# Antibody side chains against a Nitrosarchaeum Trm112 family protein

The target is a Trm112 family protein from Nitrosarchaeum sp.: MNKTLIDILACPIDKNHPLELYEIKEKNNVVSEGVLFCPKCSRFYPIIEEIPIMLPDELRNKEQEIEFLTNNKRNLPEKIITMANPWHL

The starting Fv, with its heavy (HC) and light (LC) chains each numbered sequentially: VH: EVQLVESGGGLVQPGGSLRLSCAASGFTYSYLDFHWVRQAPGKGLEWVASIYISYDDTSYADSVKGRFTISADTSKNTAYLQMNSLRAEDTAVYYCARPDLNGNYLDKSFTFFHYWGQGTLVTVSS VL: DIQMTQSPSSLSASVGDRVTITCRASQSIGRALAWYQQKPGKAPKLLIYSAKTLQSGVPSRFSGSRSGTDFTLTISSLQPEDFATYYCQQGLLFVPITFGQGTKVEIK

Modelled complex:
Amino acid sequence: MNKTLIDILACPIDKNHPLELYEIKEKNNVVSEGVLFCPKCSRFYPIIEEIPIMLPDELRNKEQEIEFLTNNKRNLPEKIITMANPWHL
Amino acid sequence: EVQLVESGGGLVQPGGSLRLSCAASGFTYSYLDFHWVRQAPGKGLEWVASIYISYDDTSYADSVKGRFTISADTSKNTAYLQMNSLRAEDTAVYYCARPDLNGNYLDKSFTFFHYWGQGTLVTVSS
Amino acid sequence: DIQMTQSPSSLSASVGDRVTITCRASQSIGRALAWYQQKPGKAPKLLIYSAKTLQSGVPSRFSGSRSGTDFTLTISSLQPEDFATYYCQQGLLFVPITFGQGTKVEIK
């Protein structure tokens, strides 16, 4: 994800803008792994392989996203890891 | 069999209006986005508008904002493009297009056009 | 907007030739890229999606590759039915959809 996309992306559920960006891996101003977080509804959206995964809950993969949070729990704040929607650790 | 069928094209004067329809059939899922892509004679493909039904959201190309409105009737599996204040540069074949959601998790984050209609011609001329 | 710069705008080739068409994104799109084939008077047909995945029913002589923001479509041995115009398209969700300008592949 190019960081400039934060200026145009909104929460797909409640349209809240701006989203909070939490970077895990970056190269050359491109976030390859991270989280977009909506402070209004507390939903998180993973960034995987440079792609922000901005899906509604019914299209998301709980098992894969729980694994993502587990692998990155040291790199993300508690409001995401233990308290975020639609699921957390 | 999956089909997209556009209708409503024709000849119209500048400043006029047309309503295009896209009837979808043979799809096995309810999360159905509709997209309009146009092609002016001898030109490339230009995205026009999208309706994302799962997100209750619409998006428009800058060239048509304020003049065109995309909508859908999910009970009829049909999308519409209301075109107002038509201009000569709106002359094109208008295609209805839809993604296939039968991909892996990451692929669902993309908008690709697996299915296309035959197109309907809109001519804006005096 | 994310701009897609496609090259060449046209090329002439013979049956059996290896053809390469390139597309460059103005910023990172990951693997959110598709390739389409269009013949005169017909709707576009999806060839490749997610940069490298071959659509069902598309011949294996078509392949896609990615290096950063540079994408290629390759036809390993051009056939008579492959004379057409080819388009790339970026497909990031909630980003305005954009196509490359097209590449016309003609008989030499």

All structures here are predicted, and the binding outcomes are computed from them rather than measured.

## The HC loops and the patch around target Ile51

When HC aspartate 33 to glycine, tyrosine 55 to phenylalanine and serine 109 to phenylalanine are modeled together, the complex is greatly destabilized. In the starting design, our first reference, HC Tyr55 lies against target Pro12, Leu55 and Pro56 and hydrogen-bonds to the Met54 backbone. The mutant has no reliable placement, so the cause is unclear, though HC Phe109 may crowd a spot where serine grazes the target.

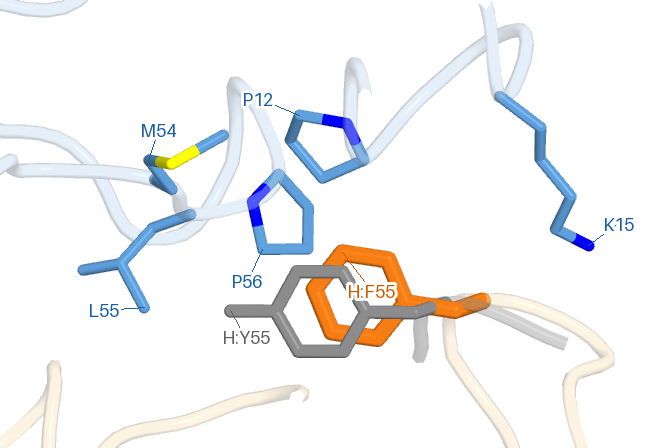
HC tyrosine 55 to phenylalanine near target Pro12, Met54 and Pro56, with the old side chain gray, the new orange and the target blue. Only one of the repeated predictions is pictured each time, with dashes for its possible hydrogen bonds; the text goes by what most predictions agree on, which may be fewer bonds.

With HC tyrosine 29 to serine, HC serine 109 to alanine and LC leucine 92 to isoleucine, the predicted complex is tighter. HC Ala109 settles against target Ile53 and LC Ile92 against target Ile51, where their predecessors only brushed the surface. Compact nonpolar groups plausibly suit these isoleucines; HC 29 makes no lasting contact. This becomes the reference.

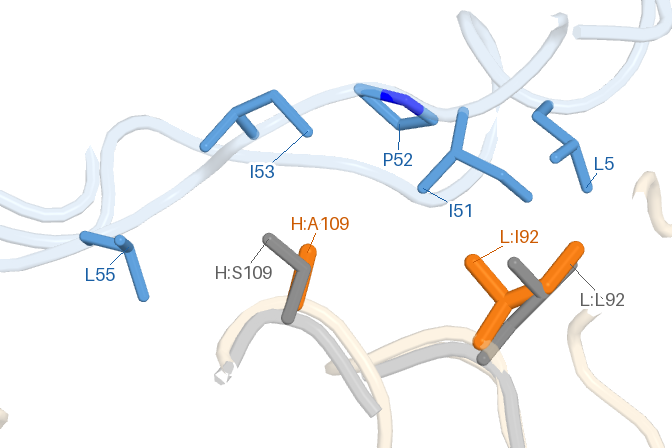
HC serine 109 to alanine and LC leucine 92 to isoleucine, with target Ile51 and Ile53.

For HC leucine 106 to isoleucine, HC phenylalanine 110 to leucine and LC valine 95 to isoleucine, the predicted verdict is favorable. HC 106 extends its contact from target Ile53 to Ile48, Glu49 and Ile51, while HC Leu110 still meets Ile51. LC Ile95, one carbon larger, adds target Leu9 to Leu5 and Ile8. Broader hydrophobic packing probably helps, and all three swaps carry forward.

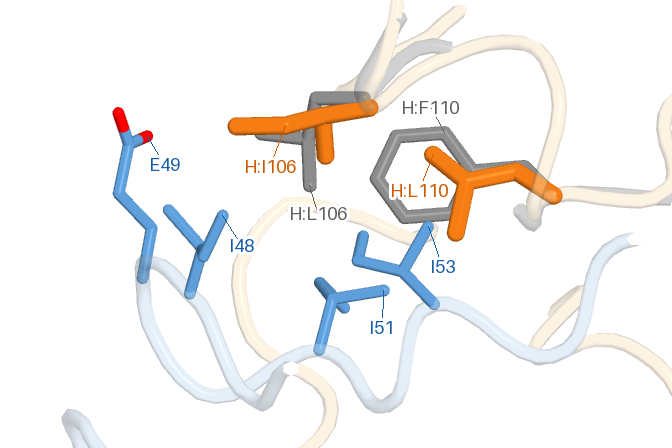
HC leucine 106 to isoleucine and phenylalanine 110 to leucine, beside target Ile48, Glu49, Ile51 and Ile53.

## The rim from target Lys15 to Glu65

With HC aspartate 56 to serine, HC tyrosine 105 to phenylalanine and LC leucine 93 to isoleucine, predicted binding suffers. HC Tyr105 stretches from target Ile53 to Glu65, which it hydrogen-bonds; phenylalanine lacks the hydroxyl and touches only Ile48, Ile53 and Gln64. LC 93 also loosens from target Met54, so either loss could matter. HC 56 keeps its backbone bond to target Lys15.

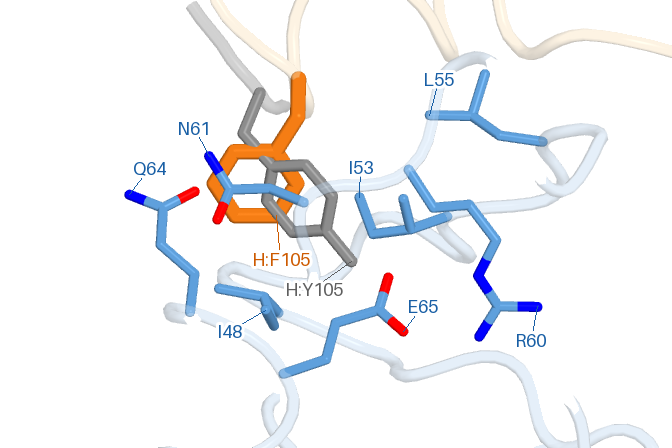
HC tyrosine 105 to phenylalanine, with target Ile53, Gln64 and Glu65.

Relative to the reference, HC tyrosine 31 to valine, HC tyrosine 55 to glutamate and LC arginine 31 to tyrosine greatly weaken the predicted association. No dependable pose emerges. The swaps put a charge where a ring lay on target Pro12 and Pro56, and remove the LC salt bridge to target Glu49, both plausible costs.

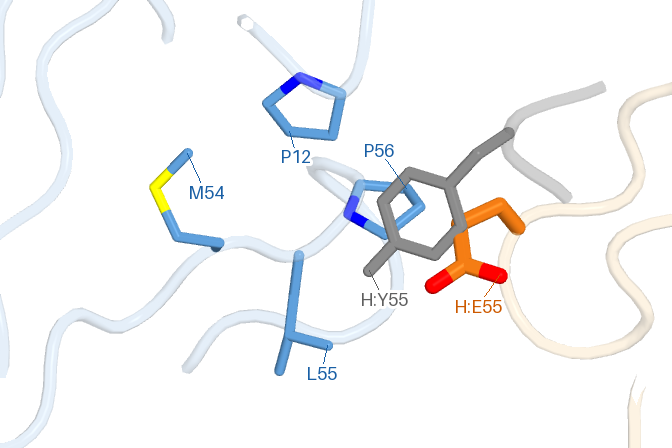
HC tyrosine 55 to glutamate, with target Pro12, Met54, Leu55 and Pro56.

Modeling HC serine 30 to aspartate, aspartate 33 to glycine, serine 54 to tyrosine and glycine 103 to lysine stabilizes the complex. Only HC Tyr54 engages the target, reaching over Pro56 and hydrogen-bonding to Glu58, where serine scarcely met Pro56. HC Lys108 also gains a bond to the target Leu59 backbone. All four enter the reference, their separate effects unknown.

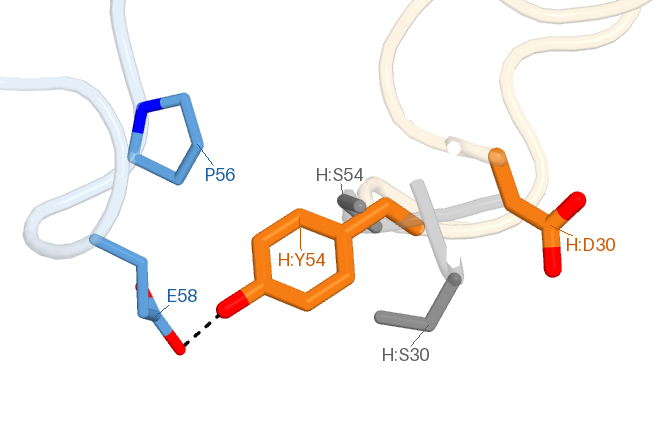
HC serine 54 to tyrosine and serine 30 to aspartate, with target Pro56 and Glu58.

When HC aspartate 57 to serine, HC threonine 111 to valine and LC lysine 52 to serine are introduced, the predicted complex is essentially no different. HC 57 skims target Lys15 either way, and the other two stay off the interface. The reference stands.

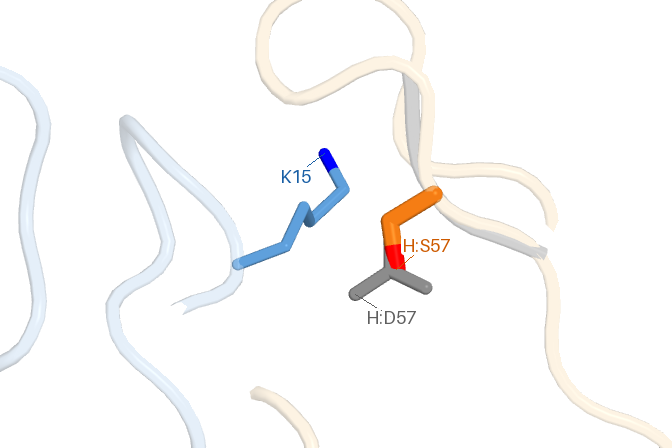
HC aspartate 57 to serine, beside target Lys15.

Looking at HC aspartate 57 to tyrosine, tyrosine 105 to histidine and leucine 110 to valine, the computed verdict is unfavorable. The shorter HC His105 makes only glancing contacts and loses the bond to target Glu65. That is the likeliest cost, since HC Val110 still covers target Ile51 and HC 57 remains marginal.

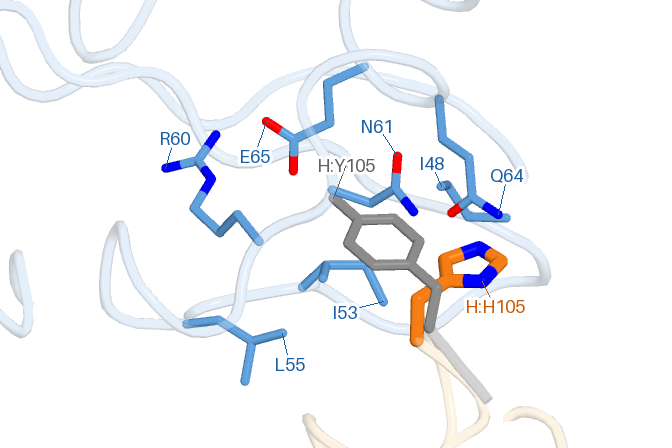
HC tyrosine 105 to histidine, with target Ile53, Gln64 and Glu65.

With HC tyrosine 55 to threonine, HC leucine 110 to phenylalanine and LC isoleucine 95 to valine, predicted binding is about the same, and nothing is kept. HC Thr55 retains target Pro12 and the backbone bond to Lys15 but gives up Pro56 and Met54, suggesting the Met54 bond is dispensable. The reversions keep contact with target Ile51, Leu5 and Ile8, losing Leu9.

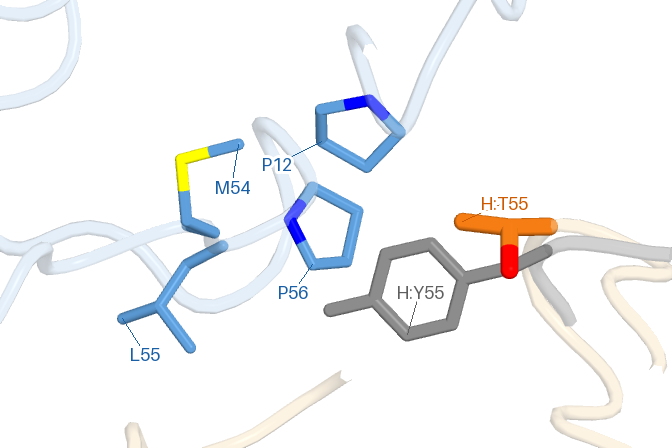
HC tyrosine 55 to threonine, with target Pro12, Met54 and Pro56.

HC aspartate 56 to asparagine, tyrosine 105 to tryptophan and isoleucine 106 to leucine hardly alter the predicted association, so the reference stays. HC Trp105 forms no hydrogen bond to target Glu65 but still spans Ile53, Asn61, Gln64 and Glu65, so a large ring with enough reach may suffice. HC 56 loses its bond to target Lys15, and HC 106 lets go of target Glu49 and Ile51.

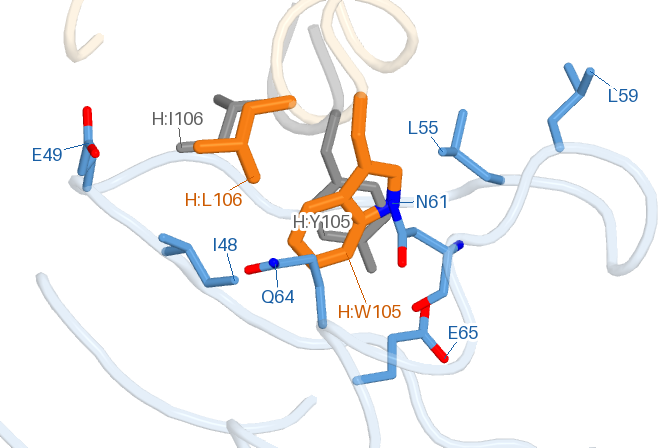
HC tyrosine 105 to tryptophan and isoleucine 106 to leucine, with target Ile48, Glu49, Asn61 and Glu65.

## The acidic residues and the HC loops

When HC tyrosine 55 to glutamate and aspartate 57 to tyrosine are modeled with LC serine 28 to asparagine and arginine 31 to asparagine, the complex is destabilized. The LC loses both its hydrogen bond to target Glu50 and its salt bridge to Glu49, leaving this acidic pair less well matched. HC Glu55 also leaves target Pro12 and Met54, and HC Tyr57 resting on target Lys15 apparently cannot compensate.

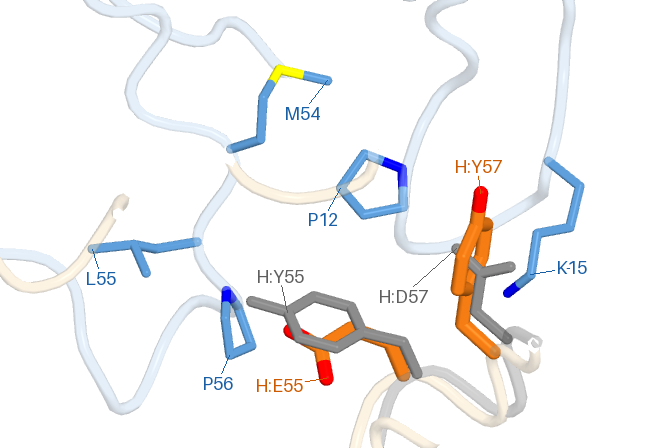
HC tyrosine 55 to glutamate and aspartate 57 to tyrosine, with target Pro12, Lys15 and Pro56.

Introducing HC tyrosine 54 to arginine, tyrosine 105 to leucine and leucine 110 to glutamate, plus LC isoleucine 29 to leucine, makes the predicted complex much weaker. HC Glu110 nearly loses target Ile51, a poor partner for a carboxylate. HC Leu105 drops target Asn61 and the Glu65 bond, and HC Arg54 only grazes target Glu58. LC 29 stays marginal. The damage may be shared.

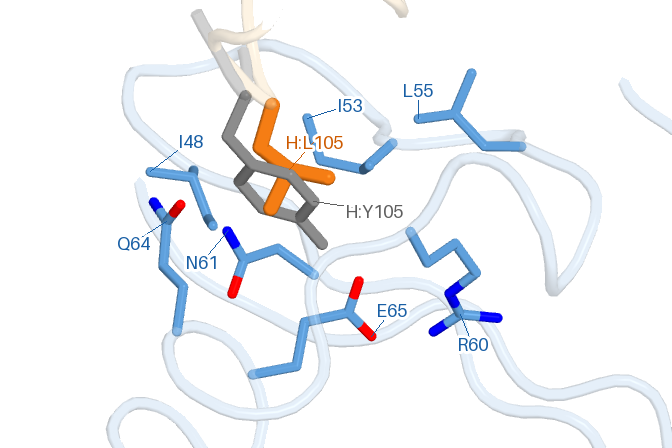
HC tyrosine 105 to leucine, with target Ile53, Arg60, Gln64 and Glu65.

For HC tyrosine 54 to serine, aspartate 57 to threonine, proline 99 to glutamate and isoleucine 106 to leucine, the predicted verdict is neutral, and the reference holds. HC 54 loses target Glu58 and HC 106 loses target Ile51 and Ile53, while HC Thr57 gains a hydrogen bond to target Lys15. HC 99 stays clear. Either the changes offset one another or those contacts matter little.

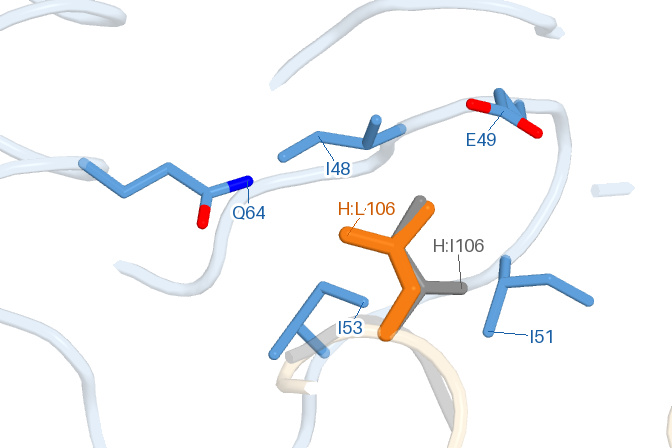
HC isoleucine 106 to leucine, with target Ile48, Glu49, Ile51 and Ile53.

With HC tyrosine 54 to glutamate and LC isoleucine 29 to phenylalanine, arginine 31 to isoleucine and isoleucine 92 to asparagine, predicted binding suffers badly. HC Glu54 disengages, perhaps repelled by target Glu58. The salt bridge to target Glu49 disappears, polar LC Asn92 slackens against target Pro52, and LC Phe29 adds only fleeting contact.

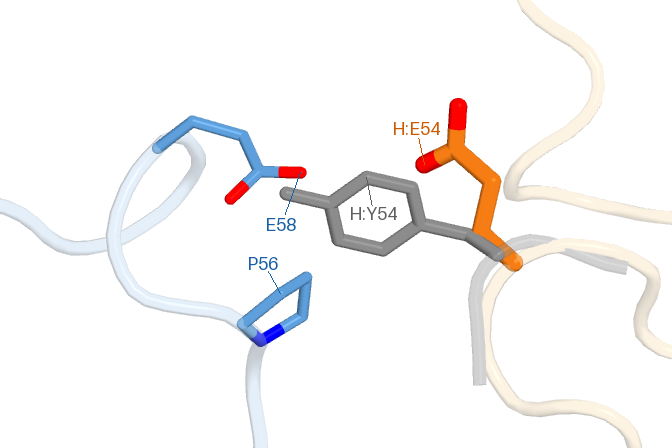
HC tyrosine 54 to glutamate, with target Pro56 and Glu58.

Relative to the reference, HC aspartate 100 to lysine, asparagine 102 to serine and threonine 111 to valine strengthen the predicted association. None touches the target steadily, before or after. HC Leu101 now meets target Leu59 and LC Ile92 regains target Ile51, while contacts elsewhere lapse. The loop may be reshaped, but the contacts do not settle why. All three are kept.

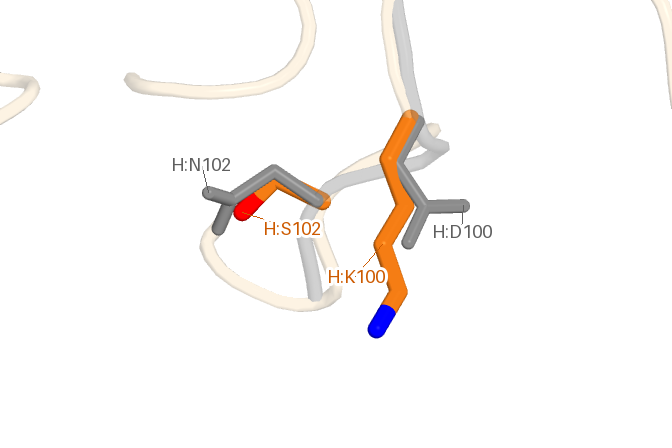
HC aspartate 100 to lysine and asparagine 102 to serine, with no target residue close enough to draw.

## The whole interface

That last mutant is the best design, confidently posed and predicted to bind far better than the start: VH: EVQLVESGGGLVQPGGSLRLSCAASGFTSDYLGFHWVRQAPGKGLEWVASIYIYYDDTSYADSVKGRFTISADTSKNTAYLQMNSLRAEDTAVYYCARPKLSKNYIDKALVFFHYWGQGTLVTVSS VL: DIQMTQSPSSLSASVGDRVTITCRASQSIGRALAWYQQKPGKAPKLLIYSAKTLQSGVPSRFSGSRSGTDFTLTISSLQPEDFATYYCQQGILFIPITFGQGTKVEIK

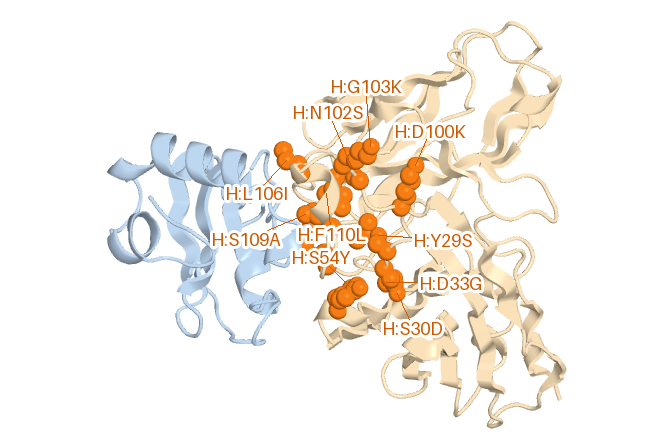
The final complex, target pale blue and binder pale orange, with side chains that differ from the start as orange spheres.

The predictions favor nonpolar side chains over target Ile51 and Ile53: alanine at HC 109, isoleucine or leucine at HC 106, leucine or phenylalanine at HC 110, and isoleucine at LC 92. LC Phe94 covers target Pro12 and Met54, with an aliphatic LC 95 against target Leu5.

Around that patch, they favor tyrosine or tryptophan at HC 105 reaching target Glu65, tyrosine or threonine at HC 55 on target Pro12, and LC Arg31, Arg66 and Ser28 pairing with target Glu49 and Glu50.

Since every swap came in company, the cautions are inferences: avoid glutamate at HC 54, 55 or 110, a bulky ring at HC 109, smaller side chains at HC 105, and losing the positive charge at LC 31.